The target is a VOC family protein from Lactococcus.

Target sequence: MKLDTYGLFVKNLAVMVPFYCENLGFTTEWDGNPDHADLFDKVTGFRLMLSQRNFIEELLGRKTVEFDLNMRMEQAFLVGSHSEVDEKFVAFKLAGIKIISEPVTYPWGQRAFYFADPEGNLSEIFAE

Starting nanobody, numbered sequentially along the chain: EVQLVESGGGLVQAGGSLRLSCVASGITDDDSLMAWYRQPPGNERDWVATIYRDKGNYADSVKGRFTVSRDNAKNTLYLQMNSLEPEDTATYYCWDDDDNIWGQGTLVTVSS

Structure prediction before any mutation:
Amino acid sequence: MKLDTYGLFVKNLAVMVPFYCENLGFTTEWDGNPDHADLFDKVTGFRLMLSQRNFIEELLGRKTVEFDLNMRMEQAFLVGSHSEVDEKFVAFKLAGIKIISEPVTYPWGQRAFYFADPEGNLSEIFAE
Amino acid sequence: EVQLVESGGGLVQAGGSLRLSCVASGITDDDSLMAWYRQPPGNERDWVATIYRDKGNYADSVKGRFTVSRDNAKNTLYLQMNSLEPEDTATYYCWDDDDNIWGQGTLVTVSS
């Protein structure tokens, strides 16, 4: 058994697909269908599946919950150096991406900042 | 509360054209994702076209024949359908992502 795929149930794929591809190093052959997109990490090939949230609501007969910030998960994006963390922070701030926390170097040596994707999923850029 | 009402369906001969309209009532977000779907008789609903701001995307089966557009001043989404084929016969639905809202549909019948 392996973790094969991680899925996000999203409202607006026309916002979310470009956000991940342009800012977070994903590729896609998405055709513009608002129901579904497969994204692949450029480095690892790991599949991030974006699906319109009404699909899972209908399948399971339950409503999804709206969050301003979804703190029940995180997506962690590794970069090559502490200076690259700071460079990404500046770029994301200039792009108008919602910053949750500024870069901090922790006592164990990692440097990171936190941001939210357009639908409020908590994420970080970090370096060892 | 937002409601979507489709119109412009009808009977048309193959090779003909129709323009479908979808009027949104109430206050809508001008940054919403809107789409057209169709449900052929006895089949599942299929995606036809999507519009976000001024960019449209199309299913392969309708590329080059159908054009999606929107007039934000009128809160109206349009589907221009040209070179219609009998396989385009379906109930056409308008969809908006803002509250996962569907219209009630408008029937298009393409006769040979």

Every structure and binding outcome here comes from computation, not experiment.

## Design 1: Leu33 to Val

Predicted affinity after mutating Leu33 to Val turns out far lower than for the starting nanobody, our first reference. Leu33, in CDR1, rests against the target's Asn12 and Ala14, while the variant cannot be placed reliably. Valine is shorter and branches next to the backbone, so it may not reach that surface.

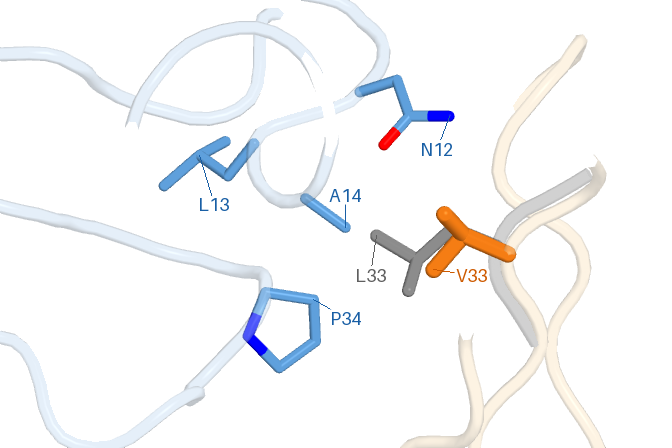
Leu33 to Val overlaid on the reference pose near target Asn12, Ala14 and Pro34, with the old side chain gray, the new one orange and target residues blue. Only one of the repeated predictions is pictured each time, with dashes for its possible hydrogen bonds; the text counts only contacts that most of the models share.

## Design 2: Asp31 to Gly

Compared with the reference, mutating the binder's Asp31 to Gly ranks far lower for predicted binding. This CDR1 aspartate only grazes target Asn12, so its contacts don't explain why the variant lacks a dependable binding mode.

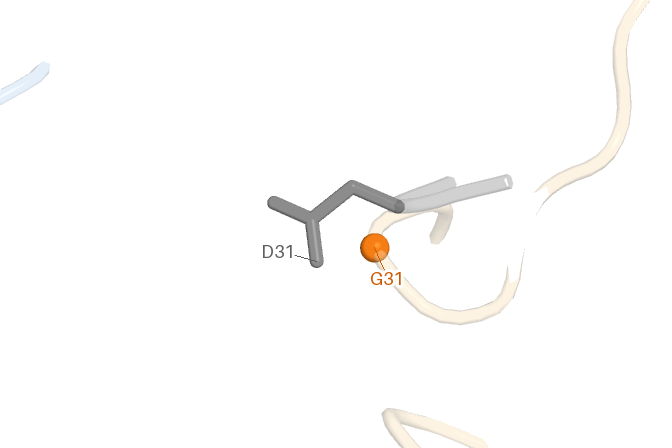
Binder Asp31 to Gly overlaid on the reference pose, with no target residue close enough to draw.

## Design 3: Leu33 to Tyr

Changing Leu33 to Tyr makes the modelled hold much looser. No clear arrangement replaces leucine's fit against target Asn12 and Ala14. A rigid aromatic ring is probably too bulky here.

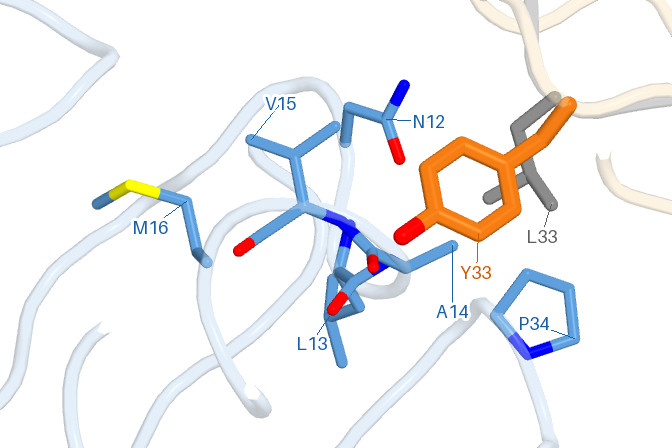
Leu33 to Tyr overlaid on the reference pose, near target Asn12, Ala14 and Pro34.

## Design 4: Tyr52 to Arg

The predicted interface for Tyr52 to Arg is likely far worse than the reference's. Tyr52, in CDR2, covers Ala14 and Val15 on a target helix, but with arginine the placement becomes uncertain. A flexible, charged chain is presumably a poor partner for these nonpolar residues.

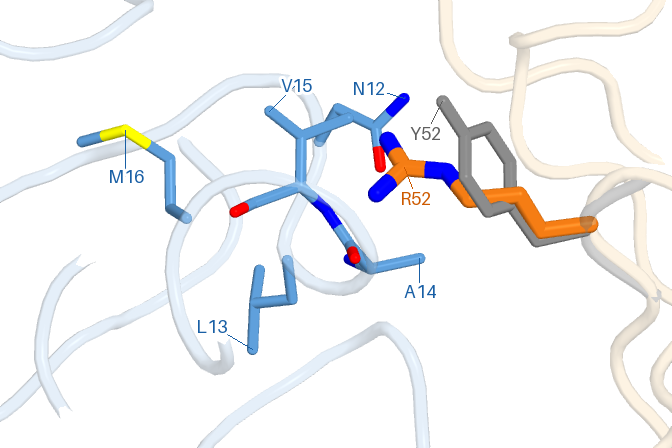
Tyr52 to Arg overlaid on the reference pose, near target Asn12, Ala14 and Val15.

## Design 5: Asn100 to Gln

Judged against the reference, the Asn100 to Gln variant's computed hold is much looser. Asn100, in CDR3, touches and hydrogen bonds to target Asn54. Glutamine keeps the amide yet yields no trustworthy complex, perhaps because its extra methylene crowds the site.

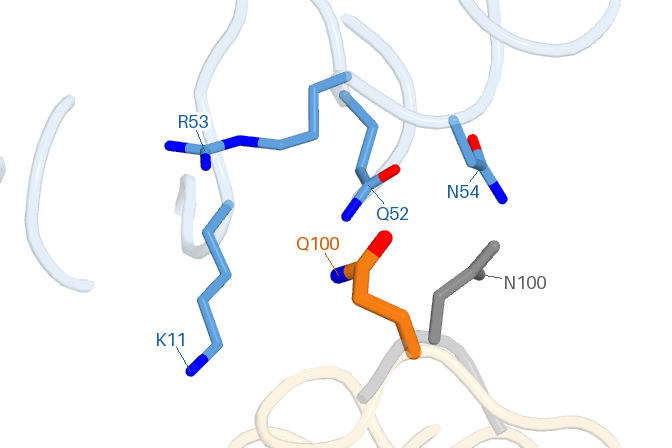
Asn100 to Gln overlaid on the reference pose, near target Lys11, Gln52 and Asn54.

## Design 6: Leu33 to Met

With Leu33 to Met, predicted affinity stays about level. Methionine keeps the contact with target Asn12 and trades Ala14 for Pro34. Being flexible, nonpolar and similar in volume, it can apparently stand in for leucine. The reference keeps Leu33.

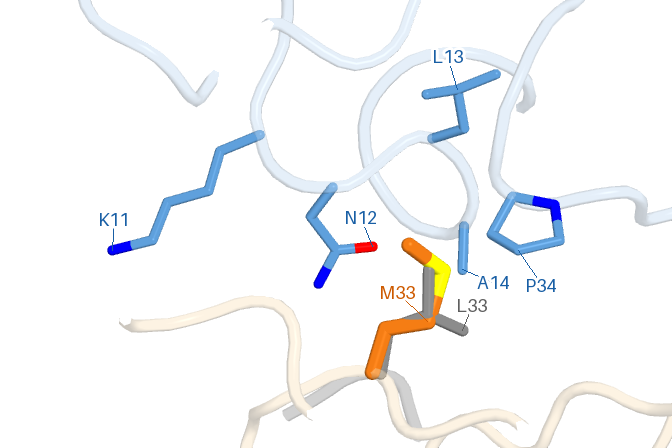
Leu33 to Met, near target Asn12, Ala14 and Pro34.

## Design 7: Asp97 to Ile

Computed affinity after Asp97 to Ile turns out far lower. This CDR3 aspartate hydrogen bonds to target Asn12, which isoleucine's side chain cannot do. Losing that polar link may be why the variant has no well-defined position.

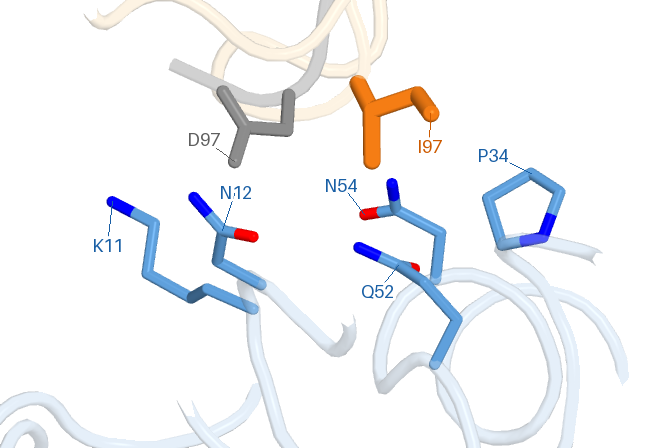
Asp97 to Ile, near target Lys11, Asn12 and Pro34.

## Design 8: Asp31 to Leu

Next to the reference, mutating binder Asp31 to Leu ranks far lower for predicted binding. The complex is again uncertain, which losing a faint contact with target Asn12 hardly explains. Since glycine fares similarly, the aspartate may help shape CDR1.

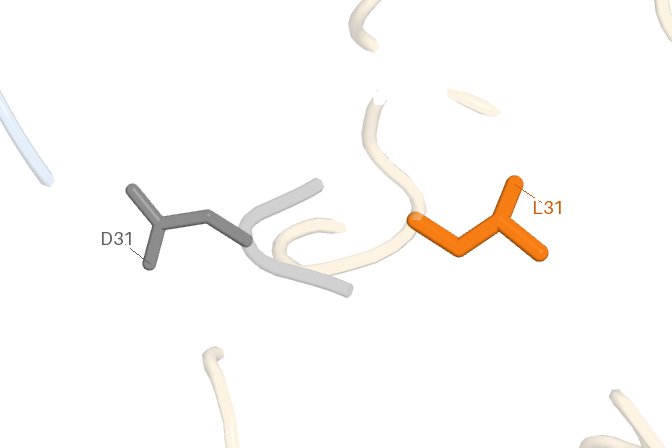
Binder Asp31 to Leu overlaid on the reference pose, with no target residue near enough to show.

## Design 9: Asp97 to Gly

Swapping Asp97 for Gly greatly loosens the modelled grip. The side chain that bonds to target Asn12 is gone, and no reliable pose emerges. Glycine adds no bulk, so the missing carboxylate is the likelier problem it shares with isoleucine.

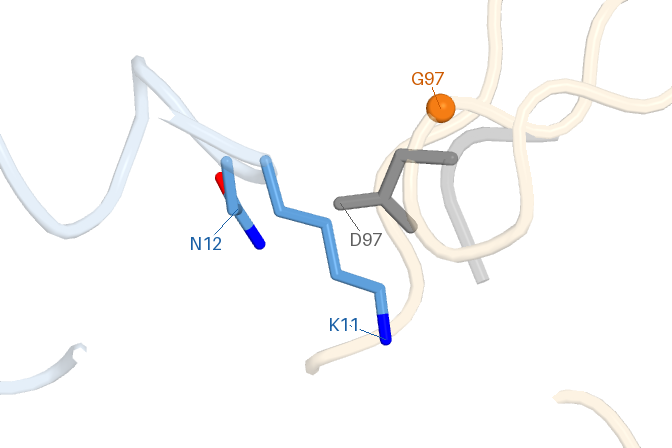
Asp97 to Gly overlaid on the reference pose, near target Lys11 and Asn12.

## Design 10: Leu33 to Ile

The computed interface for Leu33 to Ile is likely much poorer than the reference's. Leucine sits against target Asn12 and Ala14, yet its isomer gives no convincing complex. Shape seems to matter, since isoleucine, like valine, branches at the beta carbon.

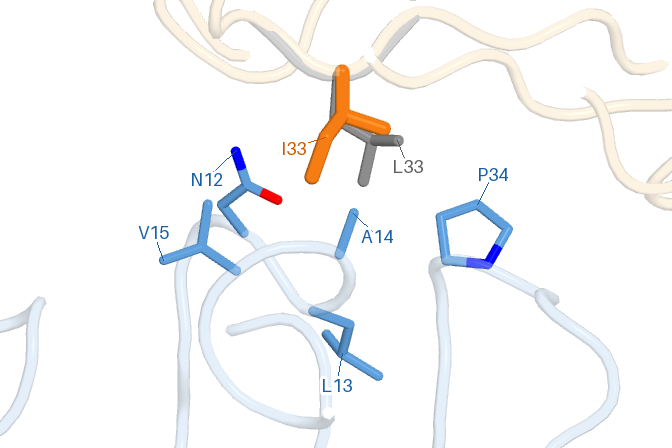
Leu33 to Ile overlaid on the reference pose, near target Asn12, Ala14 and Pro34.

## Design 11: Leu33 to Asn

Relative to the reference, the Leu33 to Asn variant's predicted hold is far looser. Asparagine has roughly leucine's outline, but leaves the binder's position unresolved. The spot beside target Asn12 and Ala14 apparently needs nonpolar character as well as shape.

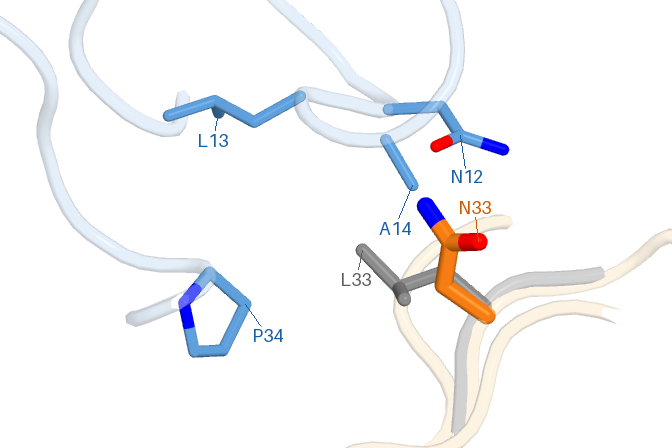
Leu33 to Asn overlaid on the reference pose, near target Asn12, Leu13 and Ala14.

## Design 12: Asn57 to Tyr

With Asn57 to Tyr, predicted affinity rises sharply. This CDR2 asparagine meets only target Gly32, whereas tyrosine lies along the target's Trp30, Asp31 and Gly32. Glycine leaves the loop's backbone accessible, and a flat ring plausibly buries more of it. This design becomes the reference.

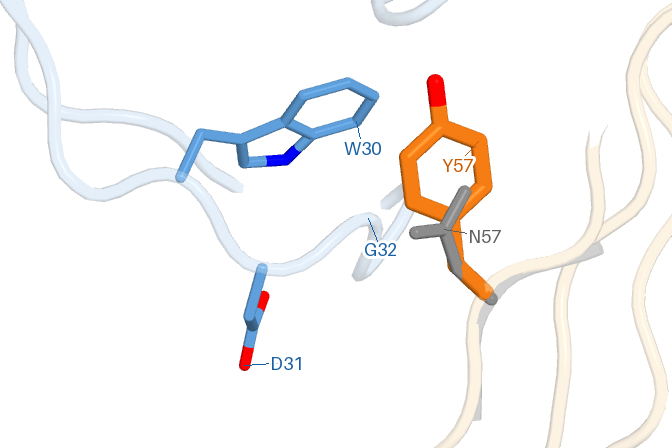
Asn57 to Tyr, near target Trp30, Asp31 and Gly32.

## Design 13: Asn100 to Ser

Modelled affinity after Asn100 to Ser turns out higher than for the Tyr57 reference. Serine gives up the hydrogen bond to target Asn54 and makes no lasting target contact, so contacts don't explain the gain. Given the glutamine result, this position may simply prefer less bulk. The new reference carries Tyr57 and Ser100.

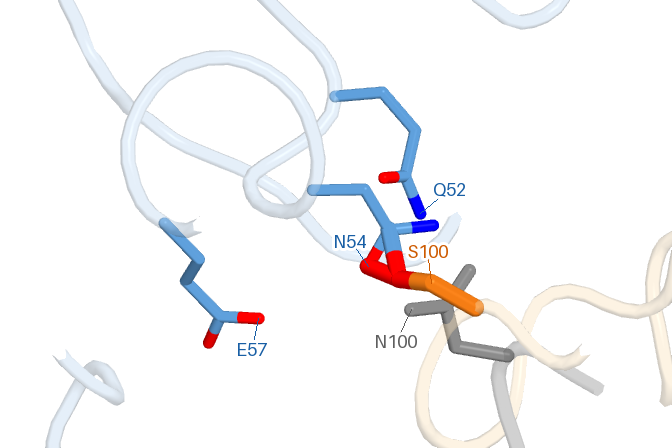
Asn100 to Ser, near target Gln52, Asn54 and Glu57.

## Design 14: Tyr52 to Phe

Set against the reference, Tyr52 to Phe ranks about equally for predicted binding. Phenylalanine covers target Ala14 and Val15 just as tyrosine does, suggesting that the ring does the work and the hydroxyl adds little. Tyr52 stays.

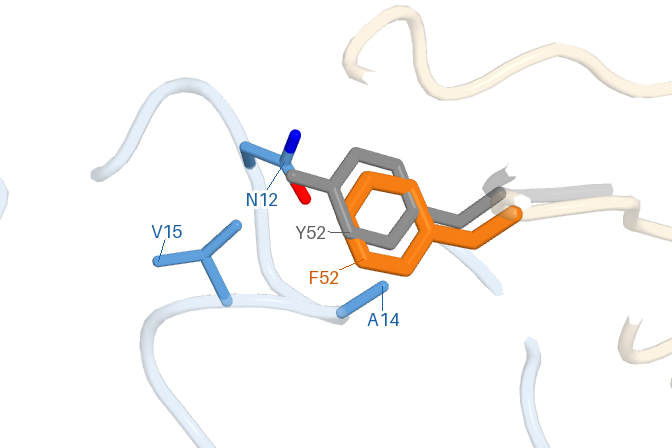
Tyr52 to Phe, near target Asn12, Ala14 and Val15.

## Design 15: Asp99 to Tyr

Mutating Asp99 to Tyr leaves the computed hold much looser, with no dependable pose. This CDR3 aspartate only brushes target Asn54 and Lys63, too little to account for the drop. Its charge or its influence on the loop's shape may matter.

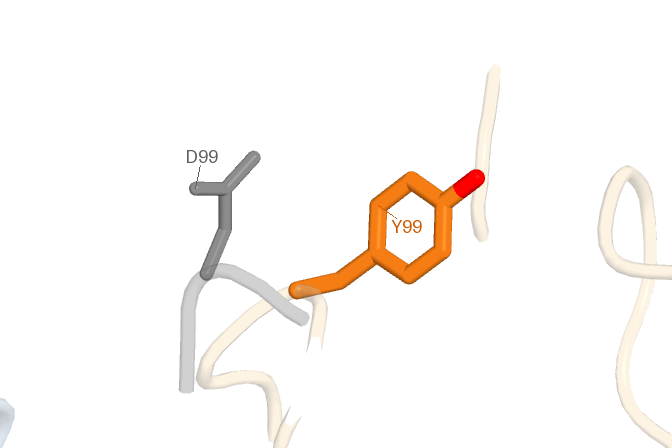
Asp99 to Tyr overlaid on the reference pose, with no target residue close enough to draw.

## Design 16: Tyr57 to Trp

The predicted interface for Tyr57 to Trp is likely better than the reference's. In the current reference, tyrosine contacts target Trp30 and Gly32. Tryptophan keeps both and also reaches the target's Asp31 and Ala14, so its larger ring seems to bridge the loop and the helix. The mutation is kept.

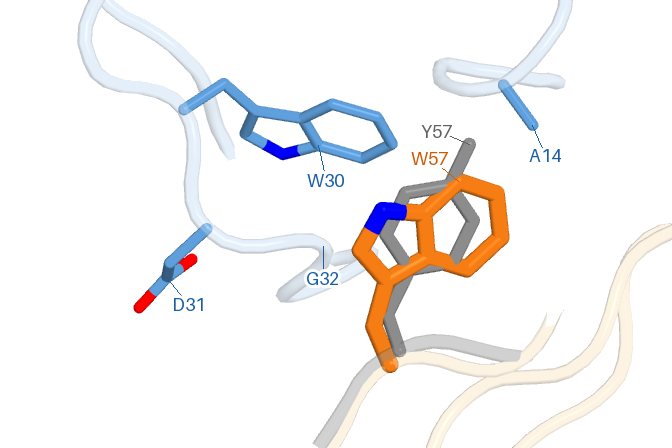
Tyr57 to Trp, near target Ala14, Trp30, Asp31 and Gly32.

## What this target wants

Design 16 is the best overall. It carries Asn57 to Trp and Asn100 to Ser, has a confidently modelled interface, and is predicted to bind far better than the start.

Final sequence: EVQLVESGGGLVQAGGSLRLSCVASGITDDDSLMAWYRQPPGNERDWVATIYRDKGWYADSVKGRFTVSRDNAKNTLYLQMNSLEPEDTATYYCWDDDDSIWGQGTLVTVSS

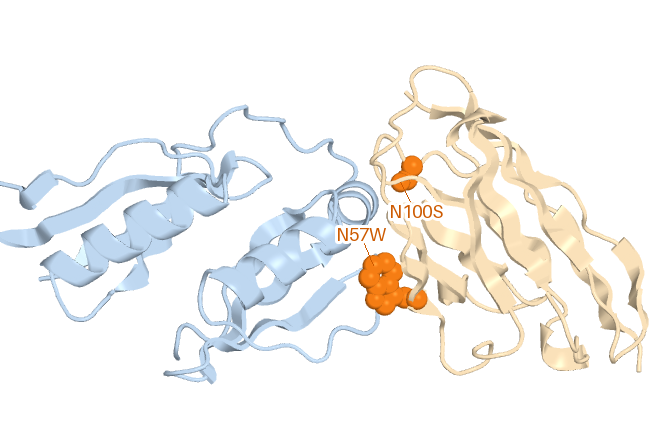
The whole final complex, with the target pale blue, the binder pale orange and the side chains that differ from the start as orange spheres.

The predictions favor aromatic cover over the target's Trp30 to Pro34 loop and neighboring helix. Binder position 57 does best with a large ring, Trp ahead of Tyr, and position 52 takes Tyr or Phe against target Ala14 and Val15. Position 33, beside target Asn12 and Pro34, suits Leu or Met. In CDR3, the predictions favor Asp97 for its hydrogen bond to target Asn12, and a small Ser at 100.

Several untested binder residues also carry the modelled interface. Trp47 lies along target Asp31 to Pro34, and Trp95 meets target Pro34 and Gln52. Tyr37 hydrogen bonds to target Asp35, Thr50 bonds to the backbone of target Gly32, and Asp98 forms a salt bridge with target Lys11.

The predictions argue against beta-branched, aromatic or polar residues at binder position 33, Arg at 52, Gln at 100, and removing the carboxylate at 97. They also favor keeping the binder's Asp31 and Asp99, where every replacement tried is costly despite their minimal contact with the target.